# Antibody swaps at the interface with a bacterial winged helix-turn-helix regulator

The target was a bacterial winged helix-turn-helix transcriptional regulator.

Target sequence: MLDRLFGNRTASRVLLYLRRYGEGYPSGIASTFGLGLRSVQLQLEKLEAEGIIASRMKGRTRVFSWNPSWPLLDELKGLLDRAFDYMDPEEIEKHYMQRTRPRRRGKPVDDQR

Starting antibody Fv, with heavy (H:) and light (L:) chains each numbered sequentially: VH: EVQLVQSGAEVKKPGASVKVSCKASGYSFTLLSIHWVRQAPGQGLEWMGRIYPSTGTTNYAQKFQGRVTMTRDTSISTAYMELSRLRSDDTAVYYCARNQFLYWGQGTLVTVSS VL: QSVLTQPPSVSEAPRQRVTISCSGSSSFSSKAEIHWYQQLPGKAPKLLIYYNNKRPAGVSDRFSGSKSGTSASLAISGLQSEDEADYYCAAYDSSLDVEVFGGGTKLTVL

In silico complex, binder last:
Amino acid sequence: MLDRLFGNRTASRVLLYLRRYGEGYPSGIASTFGLGLRSVQLQLEKLEAEGIIASRMKGRTRVFSWNPSWPLLDELKGLLDRAFDYMDPEEIEKHYMQRTRPRRRGKPVDDQR
Amino acid sequence: EVQLVQSGAEVKKPGASVKVSCKASGYSFTLLSIHWVRQAPGQGLEWMGRIYPSTGTTNYAQKFQGRVTMTRDTSISTAYMELSRLRSDDTAVYYCARNQFLYWGQGTLVTVSS
Amino acid sequence: QSVLTQPPSVSEAPRQRVTISCSGSSSFSSKAEIHWYQQLPGKAPKLLIYYNNKRPAGVSDRFSGSKSGTSASLAISGLQSEDEADYYCAAYDSSLDVEVFGGGTKLTVL
Repeated sequence: MLDRLFGNRTASRVLLYLRRYGEGYPSGIASTFGLGLRSVQLQLEKLEAEGIIASRMKGRTRVFSWNPSWPLLDELKGLLDRAFDYMDPEEIEKHYMQRTRPRRRGKPVDDQR
Repeated sequence: EVQLVQSGAEVKKPGASVKVSCKASGYSFTLLSIHWVRQAPGQGLEWMGRIYPSTGTTNYAQKFQGRVTMTRDTSISTAYMELSRLRSDDTAVYYCARNQFLYWGQGTLVTVSS
Repeated sequence: QSVLTQPPSVSEAPRQRVTISCSGSSSFSSKAEIHWYQQLPGKAPKLLIYYNNKRPAGVSDRFSGSKSGTSASLAISGLQSEDEADYYCAAYDSSLDVEVFGGGTKLTVL
């Protein structure tokens, strides 16, 4: 559903990741979904250039999060919330149930109980 | 693990209200909608409505419009269903379930008797 | 009134195969994805099949679902006594934004 709307699966997954986890860094997002790092970087850069997301340095790691000044942000978040309701339950369990942990440099976010 | 734990059984008189709670754990509470489904003794499943915990937005089955209120408290990951102006045919087990119904609460028996 | 119709009961011998049908009006059931639930006595319902034919993790492959037009079926192969339960089909009605459950089917394993 969202893949065709946003033009590709990487774009959809980046947006859903940021909705679920609040923020992300490129290698963490890539490893979560088994995606190419360069593809994730390109989508993050595109979204930042459009003002949808913003980045900051956290140590030597560039971390992306929502831009609260983007005028359609609440509407986009609502769309993404609705998309989770239609998502395959196994995909939710596999990729979107990770618990937040203190980040280690270069390691993916891994939410295990 | 994902769990939905409901409040205990209740006995009510006709005309009263009941409020059933459903505490979610093991996932981000605002990720998915919560449904309420009831089952009268010996009867089938009846969908009552759904709440989106992120916004508090609800949608109710027409049969329950004006009598049901679904709310949530995101600080304690808890959804609520309140049914007012109770009558004897509201006697049922009330379930909460996470969308898409992979996880269900244990059920709450509400008995309405004079 | 229920828009999803199921037979009230079915029965079959152990180790055999049974199907449970689910049908509705053509305008609703032709568009809808069908889900199936098992309810053991005294227990909450359990999701068996979603989106017509997908199984959640932990559900035996003895359970399968299919849909053709306005008619859906749950099939249970290798019947066991623990399969005795009520079975419900369900679908989302996008025109009314509501969930609809079928009336349920009691399965007896003779």

All structures and effects described here were computed, and none was confirmed by experiment.

## Heavy-chain CDR1 and CDR2

The first trial combined H:S28G and H:L32S, and in simulations the variant was predicted to bind less favorably than the parent sequence. H:Ser28 had rested against Arg20, and H:Leu32 against Phe84 and Ile92 (residues without a prefix belong to the target). The variant had no reliable pose. Shortening both side chains may have removed useful packing, but their effects could not be separated.

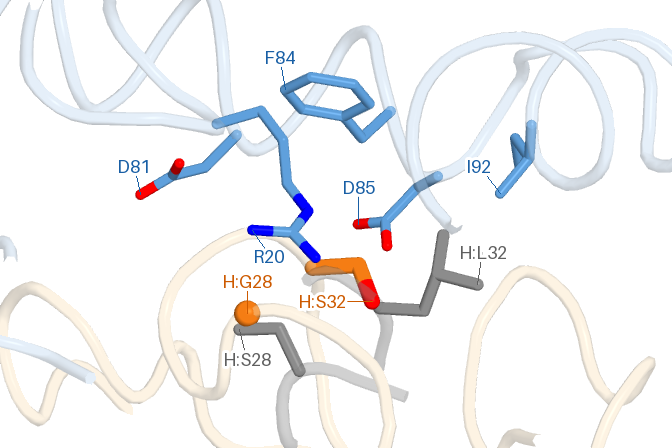
H:S28G and H:L32S near target Arg20, Phe84 and Ile92, with old side chains in gray, new ones in orange and target residues in blue. Dashes in these pictures mark polar contacts in a single prediction; the text counts only contacts that most of the models share.

The H:Y52L variant was predicted to bind about as well as the parent sequence and was not kept. In CDR-H2, H:Tyr52 had packed against Arg82 and hydrogen-bonded to it, whereas leucine lay against Asp81. L:Tyr92 also lost its hydrogen bond to Arg82, so these bonds appeared dispensable or offset by the new packing.

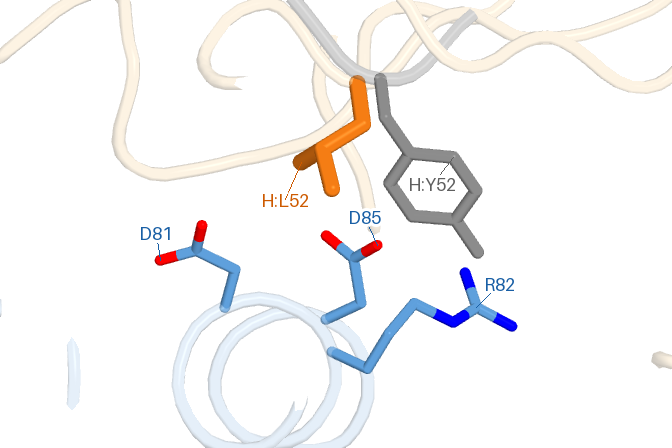
H:Y52L with target Asp81, Arg82 and Asp85.

## CDR-H3 and the light-chain framework

The computed verdict on H:N99G, H:Q100Y and H:L102D together was greatly reduced binding. H:Asn99 had hydrogen-bonded to the backbone of Asp85, H:Gln100 to that of Asp85 and Met87, and H:Leu102 had grazed Pro89 and Glu93. No dependable pose emerged. A bulky ring at H:100 or a carboxylate near Glu93 might each have been unfavorable.

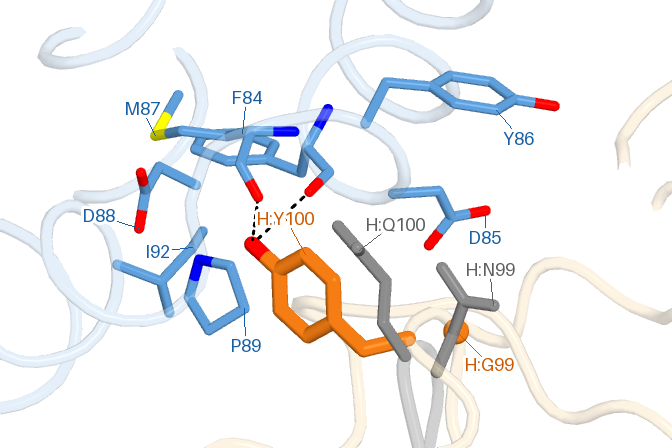
H:N99G and H:Q100Y with target Asp85, Met87 and Pro89.

In simulations of the complex, the L:Y50Q variant was predicted to bind far less favorably than the parent sequence. The framework residue L:Tyr50 had hydrogen-bonded to Asp88 while lying against Asp88 and Pro89, and without it the antibody could not be placed with confidence. Glutamine can also donate hydrogen bonds, so this single swap suggested that the ring's reach and flat surface mattered.

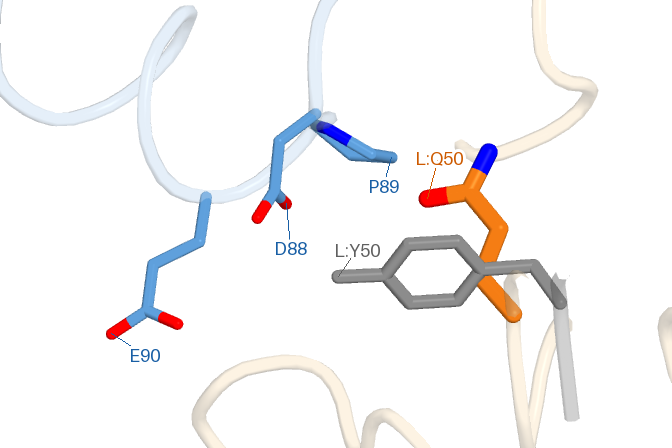
L:Y50Q with target Asp88, Pro89 and Glu90.

## Around Arg20, Phe84 and Pro89

The H:S28E variant was predicted to bind the target better and became the parent sequence. Serine and glutamate both lay against Arg20, so the contacts alone did not explain the gain. Attraction between opposite charges was a plausible cause, although no salt bridge was modelled.

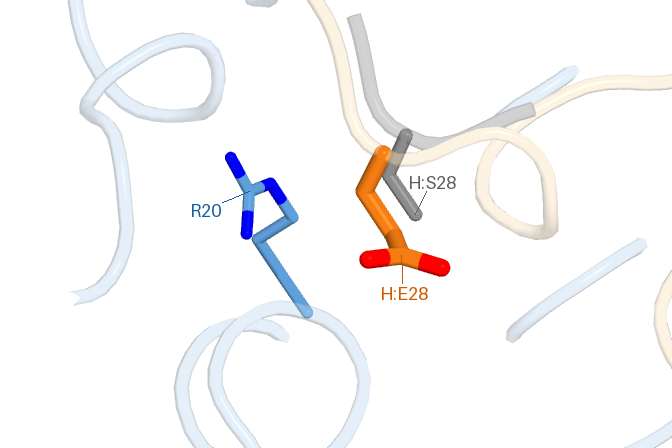
H:S28E beside target Arg20.

For H:Y27V, H:L32I and H:Y103F together, the predicted verdict was much weaker binding, and the parent sequence stood. H:Tyr27 had contacted Met97, H:Leu32 had met Phe84 and Ile92, and H:Tyr103 had hydrogen-bonded to Glu93. The variant's pose was uncertain. All the new residues were hydrophobic, but valine has less reach, isoleucine branches close to the backbone, and phenylalanine lacks the bonding hydroxyl. Any of these differences could have contributed.

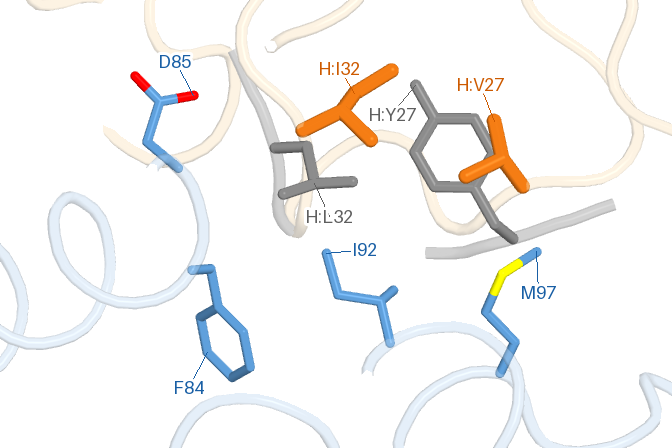
H:Y27V and H:L32I with target Phe84, Ile92 and Met97.

A variant carrying H:N99L, H:Y103K and L:Y50S was modelled as binding far less favorably than the parent sequence. The swaps removed side chains that had hydrogen-bonded to Asp85, Glu93 and Asp88, respectively, and no trustworthy pose remained. Given the earlier result with L:Y50Q, losing L:Tyr50 may have sufficed, so the trial said little about either heavy-chain swap.

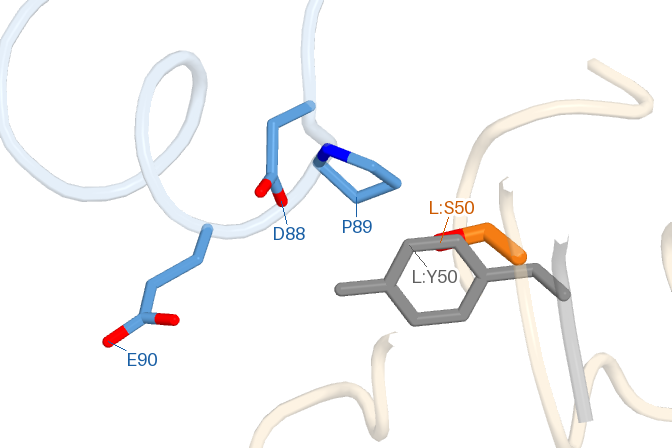
L:Y50S with target Asp88, Pro89 and Glu90.

The variant with H:L31I and H:L102P was predicted to bind worse and was set aside. H:Ile31 kept the leucine's contacts with Arg20 and Phe84 and also reached Tyr96 and Met97, while H:Pro102 lost a faint contact with Pro89. The wider contact at H:31 did not account for the decline. Proline restricts the backbone and may have distorted CDR-H3.

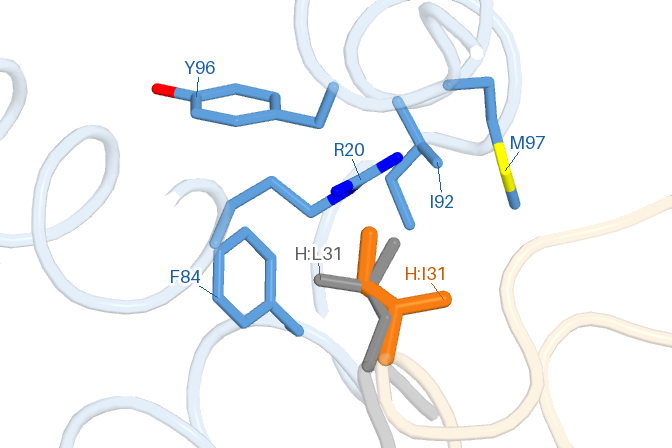
H:L31I with target Arg20, Phe84, Tyr96 and Met97.

## The Asp81 to Met97 surface

The computed verdict on H:Y52H with H:Q100L was improved binding, and both swaps entered the parent sequence. H:Tyr52 had hydrogen-bonded to Arg82 and Asp85, whereas histidine packed against Asp81. H:Leu100 stayed against Pro89 but gave up the glutamine's bonds to the Asp85 and Met87 backbone, and H:Asn99 lost its bond to the Asp85 side chain. A nonpolar partner for Pro89 may have outweighed these losses, since burying polar groups costs their hydration. Neither swap was tested alone.

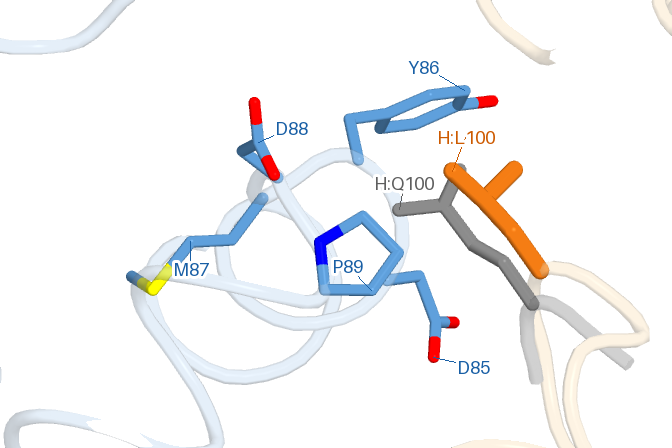
H:Q100L with target Asp85, Met87 and Pro89.

In simulations, the variant with H:Y27K and H:N99R was predicted to bind less favorably than the parent sequence. H:Arg99 traded the asparagine's bond to the Asp85 backbone for a salt bridge with Glu93 and contacts with Ile92 and Met97. H:Lys27 lost the tyrosine's packing against Met97, which H:Glu28 now touched, and sat near the target's own Arg99. Repulsion there, or the cost of placing a charge against nonpolar residues, may have outweighed the salt bridge.

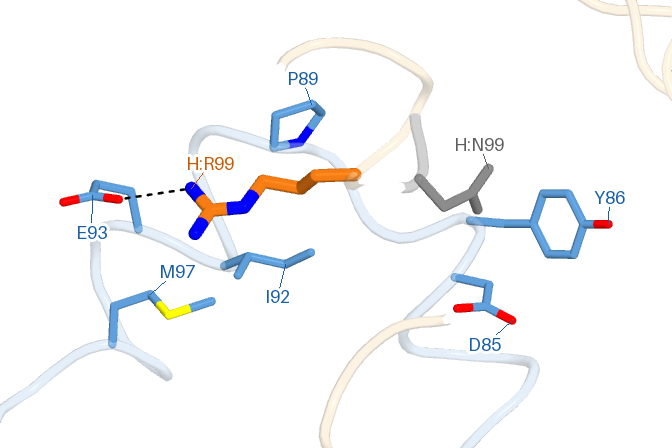
H:N99R with target Asp85, Ile92, Glu93 and Met97.

A variant combining H:L31G, H:L100F and L:Y50V was predicted to bind far worse, and its pose was unresolved. H:Leu31 had covered Arg20, Phe84 and Ile92, a surface that glycine has no side chain to fill. H:Leu100 and L:Tyr50 had both met Pro89, and valine could not reproduce the tyrosine's bond to Asp88. The loss of L:Tyr50 again made the other swaps hard to judge.

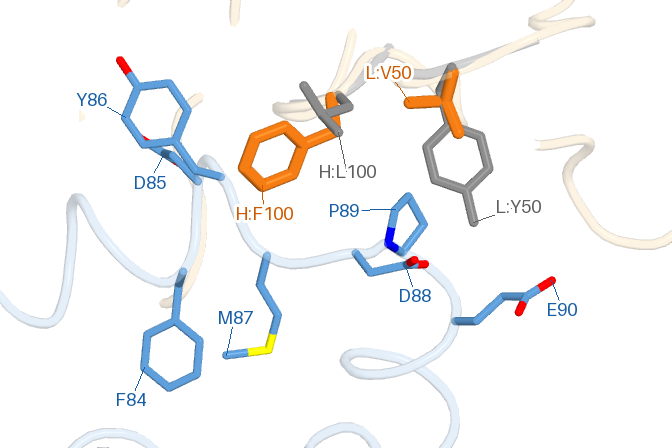
H:L100F and L:Y50V, laid onto the parent sequence's pose, with target Asp85, Asp88 and Pro89.

The predicted verdict on H:E28S with H:N99G was essentially unchanged binding, so the parent sequence was retained. Where glutamate had lain against Arg20, serine only brushed Arg20 and Asp111. Glycine lost the bond to the Asp85 backbone and most of its contact there, while H:Leu102 settled against Pro89. Because H:Glu28 had helped earlier, glycine may have compensated for its removal, or the benefit may have depended on context. H:Asn99 did not appear essential.

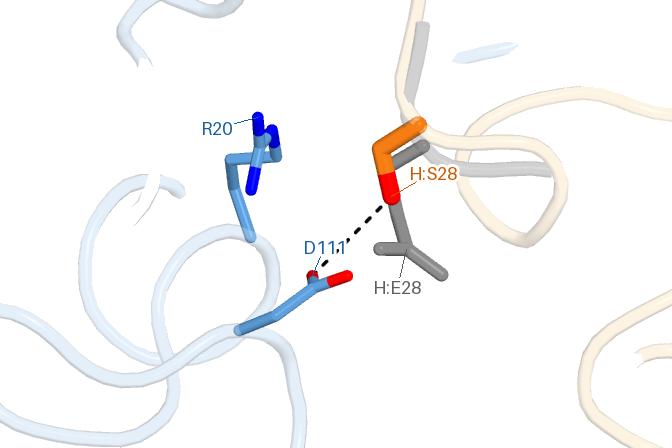
H:E28S with target Arg20 and Asp111.

The combination of H:N99Y, H:L100W and L:Y51V was modelled as binding less favorably than the parent sequence. H:Tyr99 touched Asp85 without the asparagine's backbone bond. H:Trp100 extended the leucine's Pro89 contact to Tyr86 and Met87 and bonded to the Asp85 and Met87 backbone. H:Leu31 also reached Met97, and the L:Ala57 backbone bonded to Glu90. In CDR-L2, however, L:Val51 lost the tyrosine's bond to the Tyr86 backbone and made no lasting contact. That loss, or crowding by adjacent rings in CDR-H3, may have outweighed the additions.

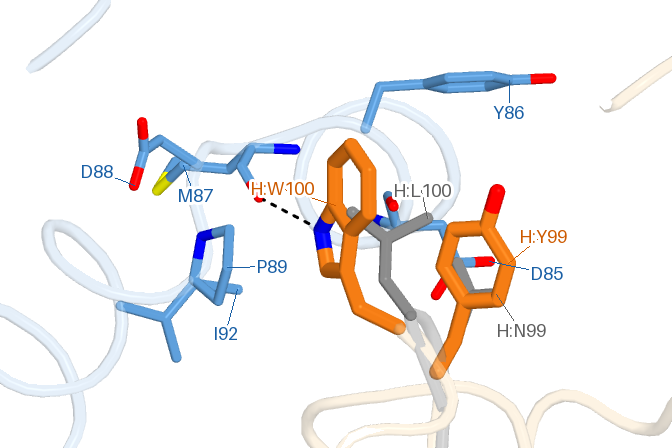
H:N99Y and H:L100W with target Asp85, Tyr86, Met87 and Pro89.

The variant with H:L32Y, H:S54Y and H:R98Y was predicted to bind far worse and was discarded. H:Leu32 had fitted against Phe84 and Ile92, H:Ser54 had hydrogen-bonded to Asp81, and H:Arg98 had only skirted Ile92 and Met97. With no credible pose to inspect, crowding by the tyrosine rings was only a possible explanation.

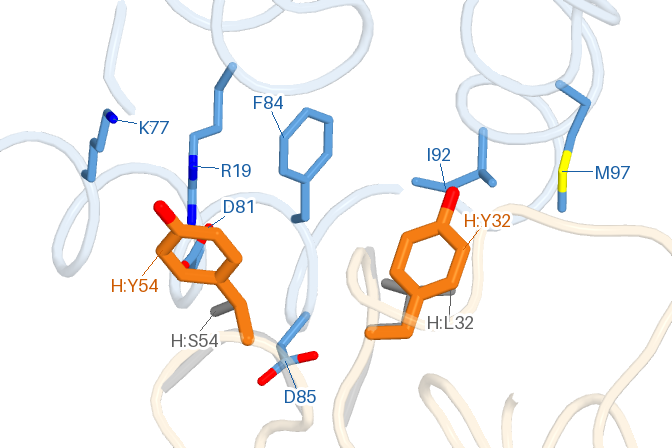
H:L32Y and H:S54Y, laid onto the parent sequence's pose, with target Asp81, Phe84 and Ile92.

The computed verdict on H:L32N, H:N99L and L:I34V together was improved binding, and all three were carried forward. H:Asn32 replaced packing against Phe84 and Ile92 with a hydrogen bond to the Phe84 backbone. H:Leu99 made the opposite exchange, giving up the bond to the Asp85 backbone to lie against Pro89 and Ile92. L:34 made no steady target contact before or after.

Nearby, H:Leu100 gained contact with Tyr86, H:Leu102 with Pro89, and L:Glu99 hydrogen-bonded to Tyr86. H:Leu31 left Arg20, and H:Ser54 lost its bond to Asp81. The heavy-chain swaps may have been complementary, with H:99 taking over coverage of Ile92 from H:32. H:N99L had earlier appeared in a variant predicted to bind far worse, but that variant also lacked L:Tyr50 and H:Tyr103.

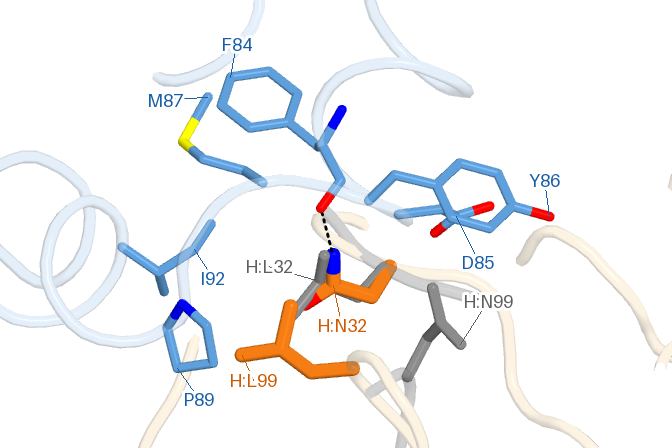
H:L32N and H:N99L with target Phe84, Asp85, Pro89 and Ile92.

In simulations, the variant with H:T30K and H:L99V was predicted to bind far less favorably than the parent sequence. Neither residue at H:30 made steady target contact. H:Val99 still met Pro89 but no longer reached Ile92. H:Leu31 shifted from Ile92 to Arg20, while H:Tyr27 picked up Ile92 and H:Val2 touched Met97. The shorter valine probably covered the hydrophobic patch poorly now that H:Leu32 was gone, although an indirect effect of the lysine could not be excluded.

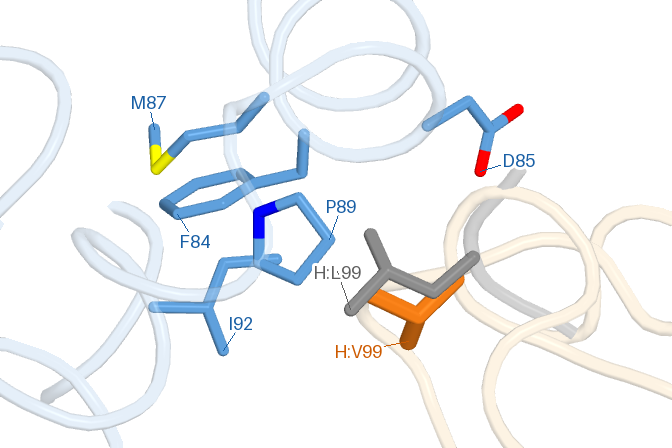
H:L99V with target Pro89 and Ile92.

## What the target favored

The best design carried H:S28E, H:L32N, H:Y52H, H:N99L, H:Q100L and L:I34V. It had a confidently modelled interface and was predicted to bind far better than the starting antibody.

Final sequence: VH: EVQLVQSGAEVKKPGASVKVSCKASGYEFTLNSIHWVRQAPGQGLEWMGRIHPSTGTTNYAQKFQGRVTMTRDTSISTAYMELSRLRSDDTAVYYCARLLFLYWGQGTLVTVSS VL: QSVLTQPPSVSEAPRQRVTISCSGSSSFSSKAEVHWYQQLPGKAPKLLIYYNNKRPAGVSDRFSGSKSGTSASLAISGLQSEDEADYYCAAYDSSLDVEVFGGGTKLTVL

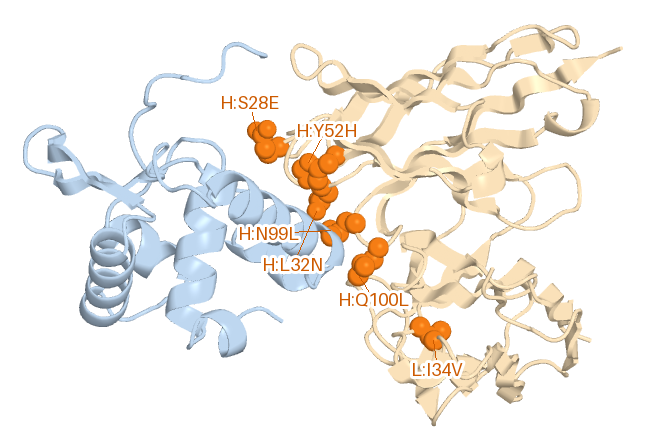
The whole final complex, with the target in pale blue, the antibody in pale orange and side chains that differ from the start as orange spheres.

The predictions favored nonpolar coverage of Phe84, Tyr86, Pro89 and Ile92, supplied by leucines at H:31, H:99, H:100 and H:102. With H:Leu99 in place, they accommodated a small hydrogen-bonding residue at H:32, directed at the Phe84 backbone. They also favored glutamate at H:28 beside Arg20, while H:52 tolerated tyrosine, leucine or histidine.

The clearest preference was for tyrosine at L:50, against Asp88 and Pro89, since every variant that replaced it was predicted to bind far worse. The final model also paired H:Tyr27 with Met97, H:Ser33 with Asp85, L:Tyr51 and L:Glu99 with Tyr86, L:Lys54 with Asp88, and L:Tyr92 and L:Asp97 with Arg82. None of these residues was tested individually.

With less certainty, because the swaps came in groups, the predictions argued against aromatic rings at H:32, H:99 or H:100, positive charge at H:27 with H:99, aspartate or proline at H:102, and shortening H:Leu99 once H:32 was polar. They favored a close nonpolar fit around Pro89 and Ile92 over simply adding hydrogen bonds or salt bridges.